# Substitutions in an antibody Fv modelled against a colicin immunity protein

The target, a colicin immunity protein from Enterobacterales: MSIKLIDLTKKLVLSQISASDFEIQFFSLWREESNSGLLSKDSKEISECLYVIFDLAERFTPDTERSDIEIDEITLKKEAKLALEKFKFI

The starting Fv: VH: EVQLVQSGAEVKKPGASVKVSCKASGYISSFERMHWVRQAPGQGLEWIGYITAVGGAATYARKFQGRVTMTADTSTSTVYMELSSLRSEDTAVYYCARYPIPGVDDRAYWGQGTLVTVSS VL: DVQVTQSPSSLSASVGDRVTITCRSSQSLERPSRKIRLSWYLHKPGKAPQLLIYEVSNRASGVPDRFSGSGSGTDFTLTISSLQPEDFATYYCQQSLSGSVTFGQGTKVEIK

Predicted complex (target, then binder):
């Protein structure tokens, strides 16, 4: 039942929220759903997709001086879109 | 409970490659980051990189970029770290590790370590 | 890349002493809506590292309450309130801000 995290990611990919707003909302919602036990009830497909998106969100930085593993907004959106497509949420 | 079991000690010559395995038993998600860390004699802990088994994505520390390859076999719950062009300074104990996952699991799991000795 | 530096590199102490180890990062470890990814490990020769503290101040399961962590921004502290014989070891701080990991150089706590 973590469809809210998938829906939030769709908003990012559609540019309905900024990457900075996505970062704040994604980790806040992740903690809320983890604390309530909702993440443990997800299907395999939802969980796999969400861990890919979690990895991307954790690597995102708005800063122009990035380490080798950090990603910008363009990369975050692109890879998040590919993840949603791979798991057939879009 | 989760255990990480690594392959046995290796002795290699300079210029060779070594491939270390790390098999997870118990409930460890194949989608989680499996990290590799080493400790050379008299030195501190040094991070090498991690792999997520979904899609086979790996991220390497800059120092090891170009010499390290990490792979995963989800059917056996095993990850591999291969280090090429070995030098004497690559002599170390190599660990696989799963760090705590925010909001999911606050435990860390470490393999027993694999001694790799590089000598002429 | 984010670097972390520990101080001191070694110290001598007696059982019962209060021990303080500091860790400083090259940039702030704070991110919006996230807990700070700063951890402390204990390491003894021949054994795998043992997690003591995660997210700055949370004790890992089974870790005695004499271990505590604090800090924010770039400055973090591990405190052992009353050193025990099993606490003589090397301690490492670790950051994992964006998934990449950096360990401090280590602090060796030795018996006086």
């Amino acid at each position: 039942m973590s469809i809210k995290l998938i829906d939030l990611t769709k908003k990012l990919v559609l540019s309905q929220i900024s990457a900075s707003d996505f970062e704040i909302q994604f980790f806040s919602l992740w903690r809320e759903e983890s604390n309530s036990g909702l993440l443990s009830k997800d299907s395999k497909e939802i969980s796999e997709c969400l861990y890919v998106i979690f990895d991307l969100a954790e690597r995102f930085t708005p800063d122009t001086e990035r380490s080798d593993i950090e990603i910008d907004e363009i990369t975050l959106k692109k890879e998040a879109k590919l993840a949603l497509e791979k798991f057939k949420f879009i | 409970e989760v255990q990480l079991v690594q392959s046995g000690a290796e002795v290699k010559k300079p210029g060779a490659s070594v491939k270390v395995s790390c098999k997870a038993s118990g409930y460890i998600s194949s989608f989680e980051r499996m990290h590799w860390v080493r400790q050379a004699p008299g030195q501190g802990l040094e991070w090498i990189g991690y792999i997520t088994a979904v899609g086979g994505a790996a991220t390497y520390a800059r120092k090891f970029q170009g010499r390290v390859t990490m792979t995963a076999d989800t059917s056996t719950s095993t990850v591999y770290m291969e280090l090429s062009s070995l030098r004497s300074e690559d002599t170390a104990v190599y660990y696989c590790a799963r760090y705590p996952i925010p909001g999911v699991d606050d435990r860390a799991y470490w393999g027993q370590g694999t001694l790799v000795t590089v000598s002429s | 890349d984010v670097q972390v530096t520990q101080s001191p590199s070694s110290l001598s102490a007696s059982v019962g002493d209060r021990v303080t180890i500091t860790c400083r990062s090259s940039q702030s470890l704070e991110r919006p809506s996230r807990k700070i990814r700063l951890s402390w490990y204990l390491h003894k020769p021949g054994k795998a590292p043992q997690l003591l503290i995660y997210e700055v101040s949370n004790r890992a399961s089974g870790v005695p309450d004499r271990f505590s962590g604090s800090g924010s921004g770039t400055d973090f502290t591990l405190t052992i309130s009353s050193l025990q014989p099993e606490d003589f070891a090397t301690y490492y701080c670790q950051q994992s801000l964006s998934g990449s990991v950096t360990f401090g150089q280590g602090t060796k706590v030795e018996i006086k």

The site was largely helical. It combined the target's aromatic F27, W30, Y51 and F54 with its acidic E23, E48, D55 and E58, and extended to a loop bearing D68, I69 and E70. At the start, the heavy chain lay mainly against target residues E48 to E58, the first light-chain loop reached target E23, I24 and F27, and both chains met target I69.

All structures and binding effects described here were computed, and none was measured. Each variant was made from the running best and compared with it. Residues are numbered sequentially along each chain, not by an antibody convention.

## Heavy-chain F31->A and light-chain K35->F

Heavy-chain F31, in CDR-H1, rested against target E48 and Y51, while light-chain K35, in CDR-L1, only grazed target R31. With alanine and phenylalanine in their places, predicted affinity increased greatly, and the variant became the running best.

The alanine kept both contacts, and the phenylalanine settled against target F27, W30, R31 and F54. Heavy-chain S30 also gained a hydrogen bond to target E48. Covering an aromatic patch with a nonpolar ring probably helped, although the two substitutions were not tested separately.

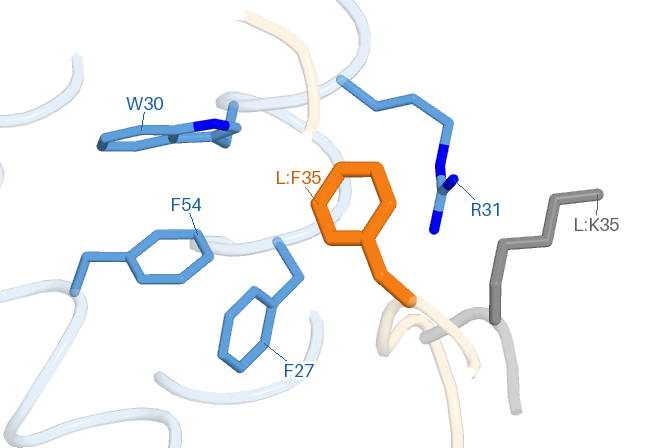
Light-chain K35->F, with the old side chain in gray, the new one in orange, and target F27, W30, R31 and F54 in blue. Dashes in these pictures mark polar contacts in a single prediction; a bond that most other predictions lack is treated as absent in the text.

## Heavy-chain R33->Q and I101->V

Heavy-chain R33 formed salt bridges from CDR-H1 to target D55 and E58, and heavy-chain I101, in CDR-H3, leaned on target Y51. Substituting glutamine and valine was predicted to weaken binding.

Valine still reached target Y51, but glutamine offered only a hydrogen bond to target D55. A neutral amide cannot balance neighboring carboxylates as arginine can, which may explain the decline.

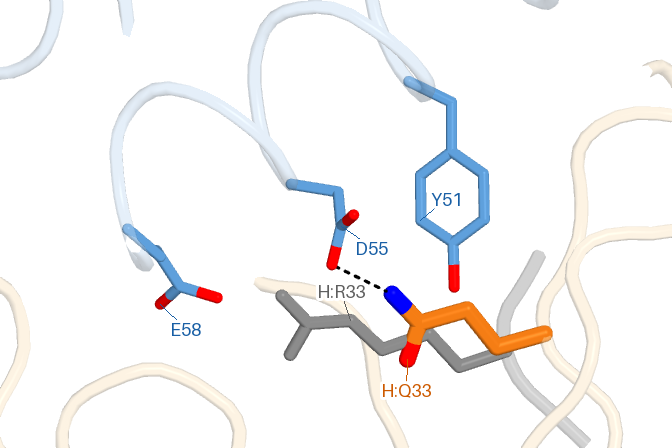
Heavy-chain R33->Q beside target Y51, D55 and E58.

## Heavy-chain S30->T and V54->G

In CDR-H1, heavy-chain S30 was hydrogen-bonded to target E48. In CDR-H2, heavy-chain V54 brushed target E48, K86 and F87. The variant carrying threonine and glycine came out behind in the prediction.

Threonine preserved the hydrogen bond, whereas glycine made no lasting contact, and light-chain R31 lost its salt bridge to target E70. Removing the valine may have cost some peripheral packing or loosened the loop.

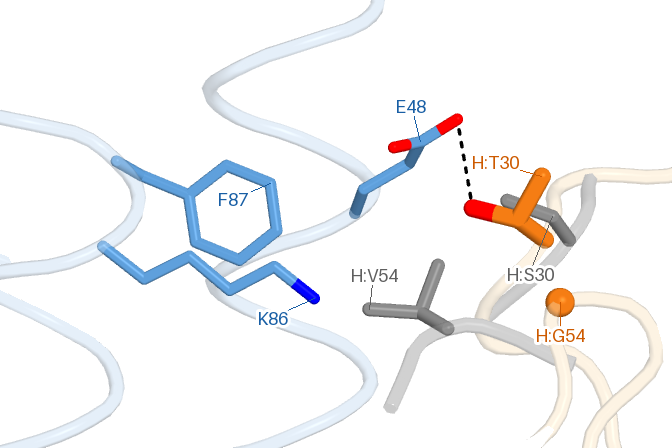
Heavy-chain V54->G and S30->T with target E48, K86 and F87.

## Heavy-chain S30->Y and light-chain F35->W

Tyrosine replaced the heavy-chain serine bonded to target E48, and tryptophan replaced the light-chain phenylalanine lying against target F27, W30, R31 and F54. Predicted affinity was about the same, and neither substitution was retained.

Tryptophan engaged the same residues, suggesting that the patch could accept a larger ring. Tyrosine only skimmed target E48, so the serine's hydrogen bond appeared dispensable in this pairing.

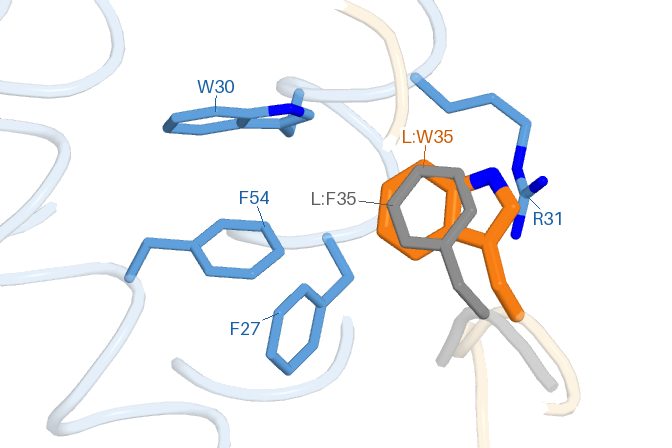
Light-chain F35->W among target F27, W30, R31 and F54.

## Heavy-chain V54->K and V104->M

Heavy-chain V54 lightly touched target E48, K86 and F87, while heavy-chain V104, in CDR-H3, sat against target L39 and Y51. When they became lysine and methionine, predicted affinity decreased.

Lysine nevertheless formed a salt bridge to target E48, and methionine added contacts with target W30 and L50. Elsewhere, heavy-chain S30 and R62 lost their links to target E48 and D68, respectively. These mixed changes did not clearly explain the result.

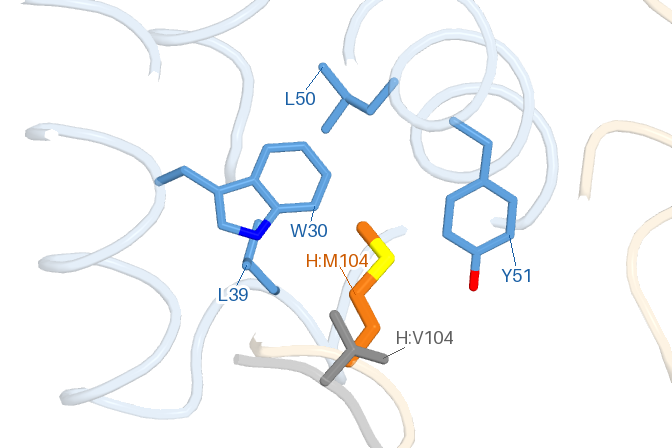
Heavy-chain V104->M with target W30, L39, L50 and Y51.

## Light-chain P32->S and S33->G

Within CDR-L1, light-chain P32 made glancing contact with target E23 and I24. Light-chain S33 rested on target I24 and made a backbone hydrogen bond to target R31. Serine and glycine were predicted to be tolerated, leaving the running best unchanged.

The new serine lay against target E23. Glycine gave up the packing but kept the hydrogen bond, which required no side chain.

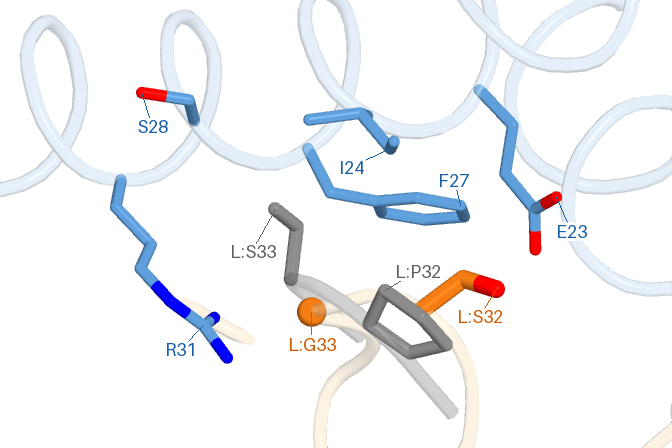
Light-chain S33->G and P32->S near target E23, I24, F27, S28 and R31.

## Light-chain S33->N and I36->V

Light-chain S33, in contact with target I24 and R31, became asparagine, and light-chain I36, which had no stable target partner, became valine. The variant came out level in the prediction and was set aside.

Asparagine kept the serine's contacts and added a hydrogen bond to the backbone of target I24, while valine remained unengaged. The extra bond may merely have replaced one to water.

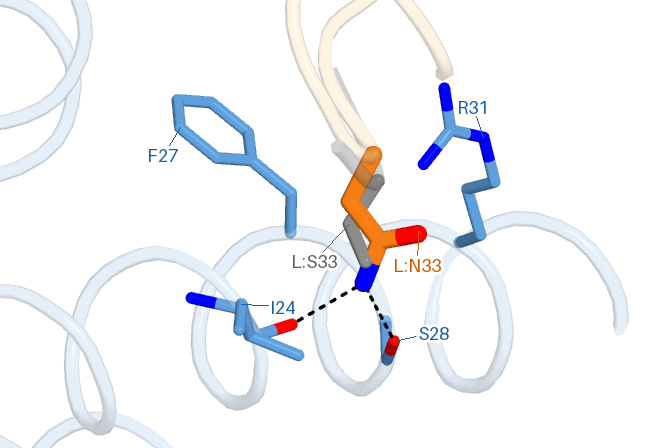
Light-chain S33->N beside target I24, F27, S28 and R31.

## Heavy-chain G103->Y and V104->Y

In CDR-H3, heavy-chain G103 made a backbone hydrogen bond to target S34, and heavy-chain V104 touched target L39 and Y51. Placing tyrosine at both positions was predicted to be severely damaging.

Heavy-chain Y103 pressed on target S34 without the hydrogen bond, and heavy-chain Y104 retained only target Y51. The rings may have been too bulky for a loop so close to the target, or the loop may have needed glycine's backbone freedom.

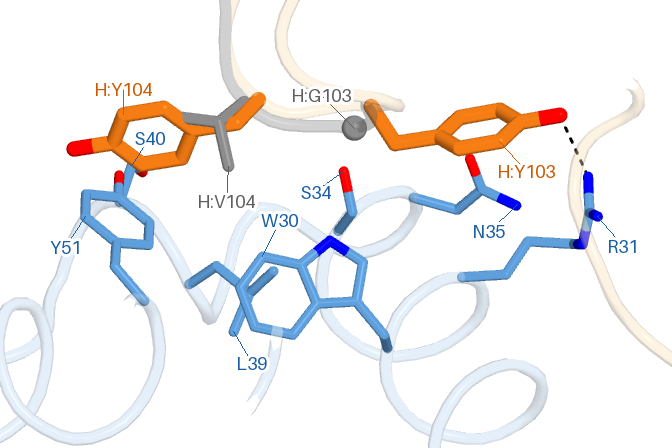
Heavy-chain G103->Y and V104->Y with target residues including W30, S34, L39 and Y51.

## Heavy-chain E32->D and G55->R

Heavy-chain E32, in CDR-H1, lay against target Y51, and heavy-chain G55, in CDR-H2, scarcely reached target K86. Aspartate and arginine left predicted binding essentially unchanged and were not carried forward.

Aspartate stayed on target Y51. Arginine met target V52 and formed salt bridges to target D55 and E79, but also approached the positive target R59. That repulsion, and the lost bridge between heavy-chain R62 and target D68, may have cancelled any benefit.

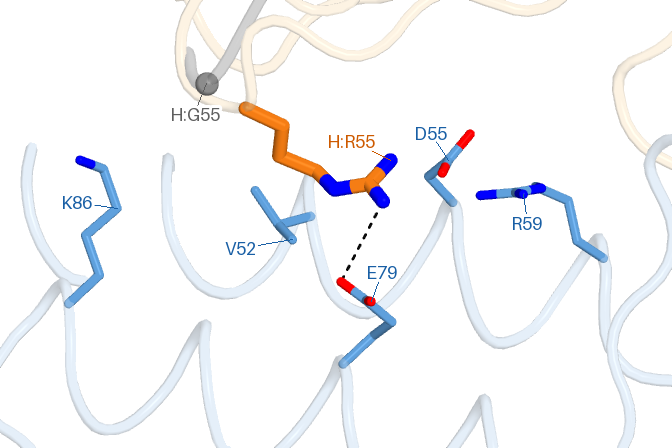
Heavy-chain G55->R among target V52, D55, R59, E79 and K86.

## Heavy-chain E32->R and light-chain S98->T

Arginine reversed the charge of heavy-chain E32, next to target Y51. Threonine replaced light-chain S98, a CDR-L3 residue that touched and hydrogen-bonded to target E70. Together they were predicted to strengthen binding, and both entered the running best.

Each kept its predecessor's contacts. Heavy-chain Y27 and S29 gained hydrogen bonds to target E48, although heavy-chain G103 lost its bond to target S34 and light-chain R31 its bridge to target E70. Positive charge may have suited the acidic surface, or CDR-H1 may have seated better, but the threonine could also have contributed.

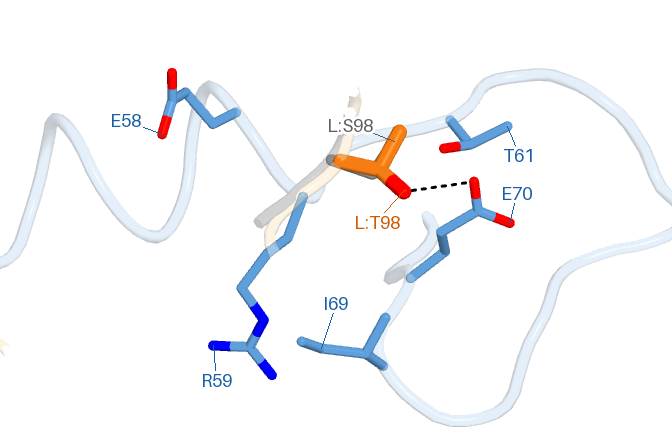
Light-chain S98->T near target E58, R59, T61, I69 and E70.

## Heavy-chain R32->W and light-chain S33->V

Heavy-chain R32 adjoined target Y51, and light-chain S33 still met target I24 and R31. Exchanging them for tryptophan and valine was predicted to be neutral, so the running best stood.

Tryptophan extended to target F54 and valine to target F27, while heavy-chain Y27 and S29 lost their bonds to target E48. Added nonpolar contact seemed to have been traded against polar contact elsewhere.

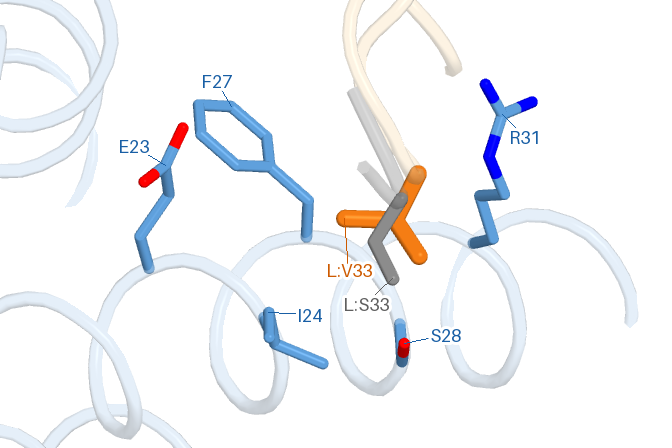
Light-chain S33->V with target E23, I24, F27, S28 and R31.

## Heavy-chain T52->I and light-chain S33->A

Heavy-chain T52, in CDR-H2, had no persistent contact with the target, whereas light-chain S33 engaged target I24 and R31. The variant with isoleucine and alanine came out ahead in the prediction and became the running best.

Isoleucine and heavy-chain Y50 both now packed against target D55, and alanine preserved the serine's contacts. A closer fit around that aspartate was a plausible cause, though neither substitution was isolated.

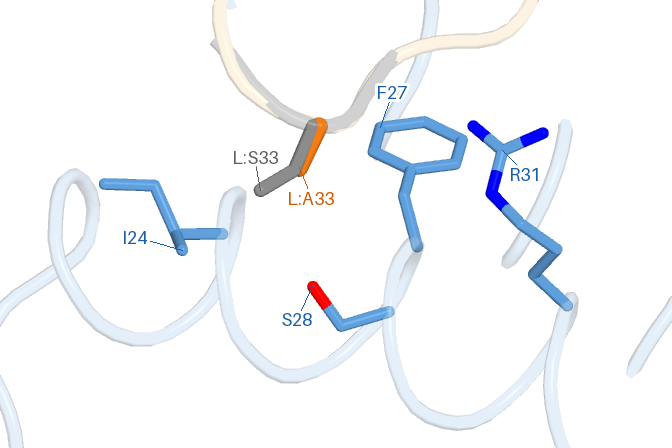
Light-chain S33->A beside target I24, F27, S28 and R31.

## Heavy-chain G103->F and light-chain G99->V

Heavy-chain G103 by now only grazed target S34 and L39, and light-chain G99, in CDR-L3, just reached target I69. Replacing them with phenylalanine and valine was predicted to diminish binding sharply.

Phenylalanine lay on target R31 and S34, while valine made only faint contact with target I69 and E70. Light-chain T98 lost its hydrogen bond to target E70, and light-chain S100 its hold on target I69. Either glycine may have allowed a loop shape that a bulky residue disturbed.

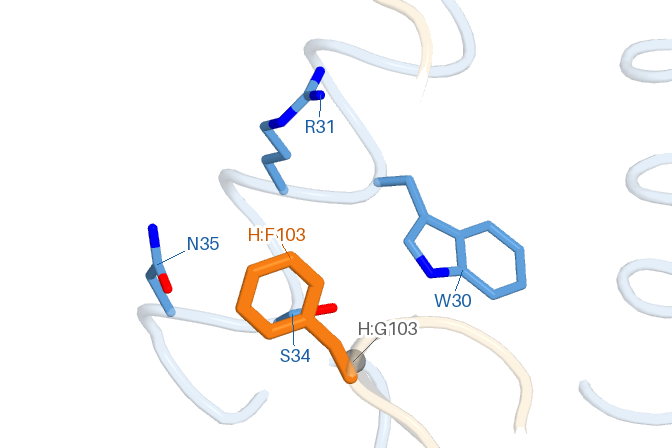
Heavy-chain G103->F near target W30, R31, S34 and N35.

## Heavy-chain A31->I and light-chain F35->I

Heavy-chain A31 touched target E48 and Y51, and light-chain F35 covered target F27, W30, R31 and F54. With isoleucine at both positions, predicted affinity decreased steeply.

Heavy-chain I31 kept only target E48, and light-chain I35 merely brushed target R31. Since tryptophan had preserved the patch contacts, the light-chain position probably needed the reach and flat face of a ring, beyond simple hydrophobicity. The branched heavy-chain residue may have added to the loss.

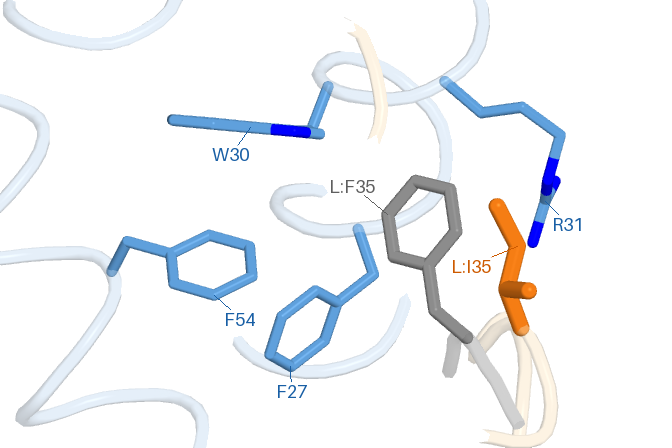
Light-chain F35->I with target F27, W30, R31 and F54.

## Heavy-chain Y50->V and light-chain S100->V

From CDR-H2, heavy-chain Y50 packed against target D55 and hydrogen-bonded to it. From CDR-L3, light-chain S100 rested on target I69. Changing both to valine was predicted to weaken binding greatly.

Neither valine held a stable contact, and light-chain T98 lost its bond to target E70. Valine lacks tyrosine's length and hydroxyl, a likely handicap, although disturbance of CDR-L3 could also have mattered.

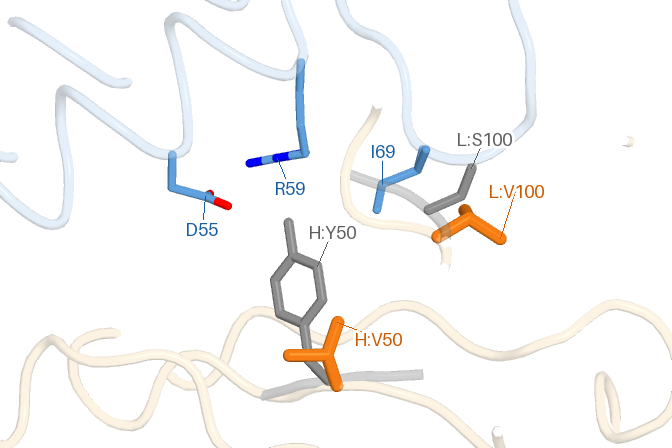
Heavy-chain Y50->V and light-chain S100->V with target D55, R59 and I69.

## Heavy-chain Y27->K and light-chain R37->N

Heavy-chain Y27, in CDR-H1, was hydrogen-bonded to target E48, and light-chain R37, in CDR-L1, formed a salt bridge with target E58. Lysine and asparagine were predicted to be tolerated, but did not displace the running best.

Lysine found no regular partner, and asparagine hydrogen-bonded to target E58. Both target glutamates had other partners, heavy-chain S29 and R33, which perhaps cushioned the changes.

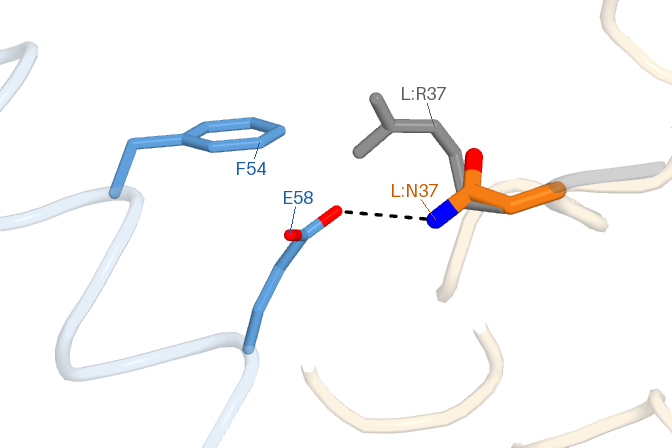
Light-chain R37->N beside target F54 and E58.

## The final design and the target's preferences

The best design overall carried heavy-chain F31->A, E32->R and T52->I with light-chain S33->A, K35->F and S98->T. It came out far ahead of the start in the prediction, and its interface was modelled with confidence.

The final Fv: VH: EVQLVQSGAEVKKPGASVKVSCKASGYISSARRMHWVRQAPGQGLEWIGYIIAVGGAATYARKFQGRVTMTADTSTSTVYMELSSLRSEDTAVYYCARYPIPGVDDRAYWGQGTLVTVSS VL: DVQVTQSPSSLSASVGDRVTITCRSSQSLERPARFIRLSWYLHKPGKAPQLLIYEVSNRASGVPDRFSGSGSGTDFTLTISSLQPEDFATYYCQQSLTGSVTFGQGTKVEIK

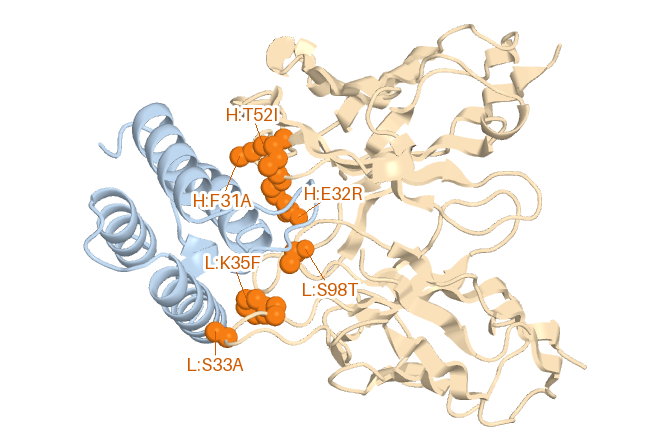
The whole final complex, with the target in pale blue, the binder in pale orange and side chains that differ from the start as orange spheres.

The predictions favored an aromatic ring at light-chain position 35, facing target F27, W30, R31 and F54. Around target D55, they favored a heavy-chain group in which R33 supplied positive charge, Y50 a hydrogen bond and I52 nonpolar packing. Beside target Y51, the preferred design had a small residue at heavy-chain position 31 and arginine at 32. The small polar light-chain T98 and S100 held target E70 and I69. Light-chain position 33 was permissive, keeping its backbone hydrogen bond with every residue tried.

The predictions disfavored variants that put a ring at heavy-chain position 103, enlarged heavy-chain V104, replaced heavy-chain V54 with glycine or lysine, neutralized heavy-chain R33, or removed the ring of heavy-chain Y50 or light-chain F35. The same held for valine at light-chain position 99 or 100. Because substitutions came in pairs, these assignments remained inferences. Across the series, an added salt bridge or hydrogen bond did not reliably raise predicted affinity, particularly when established contacts were lost elsewhere.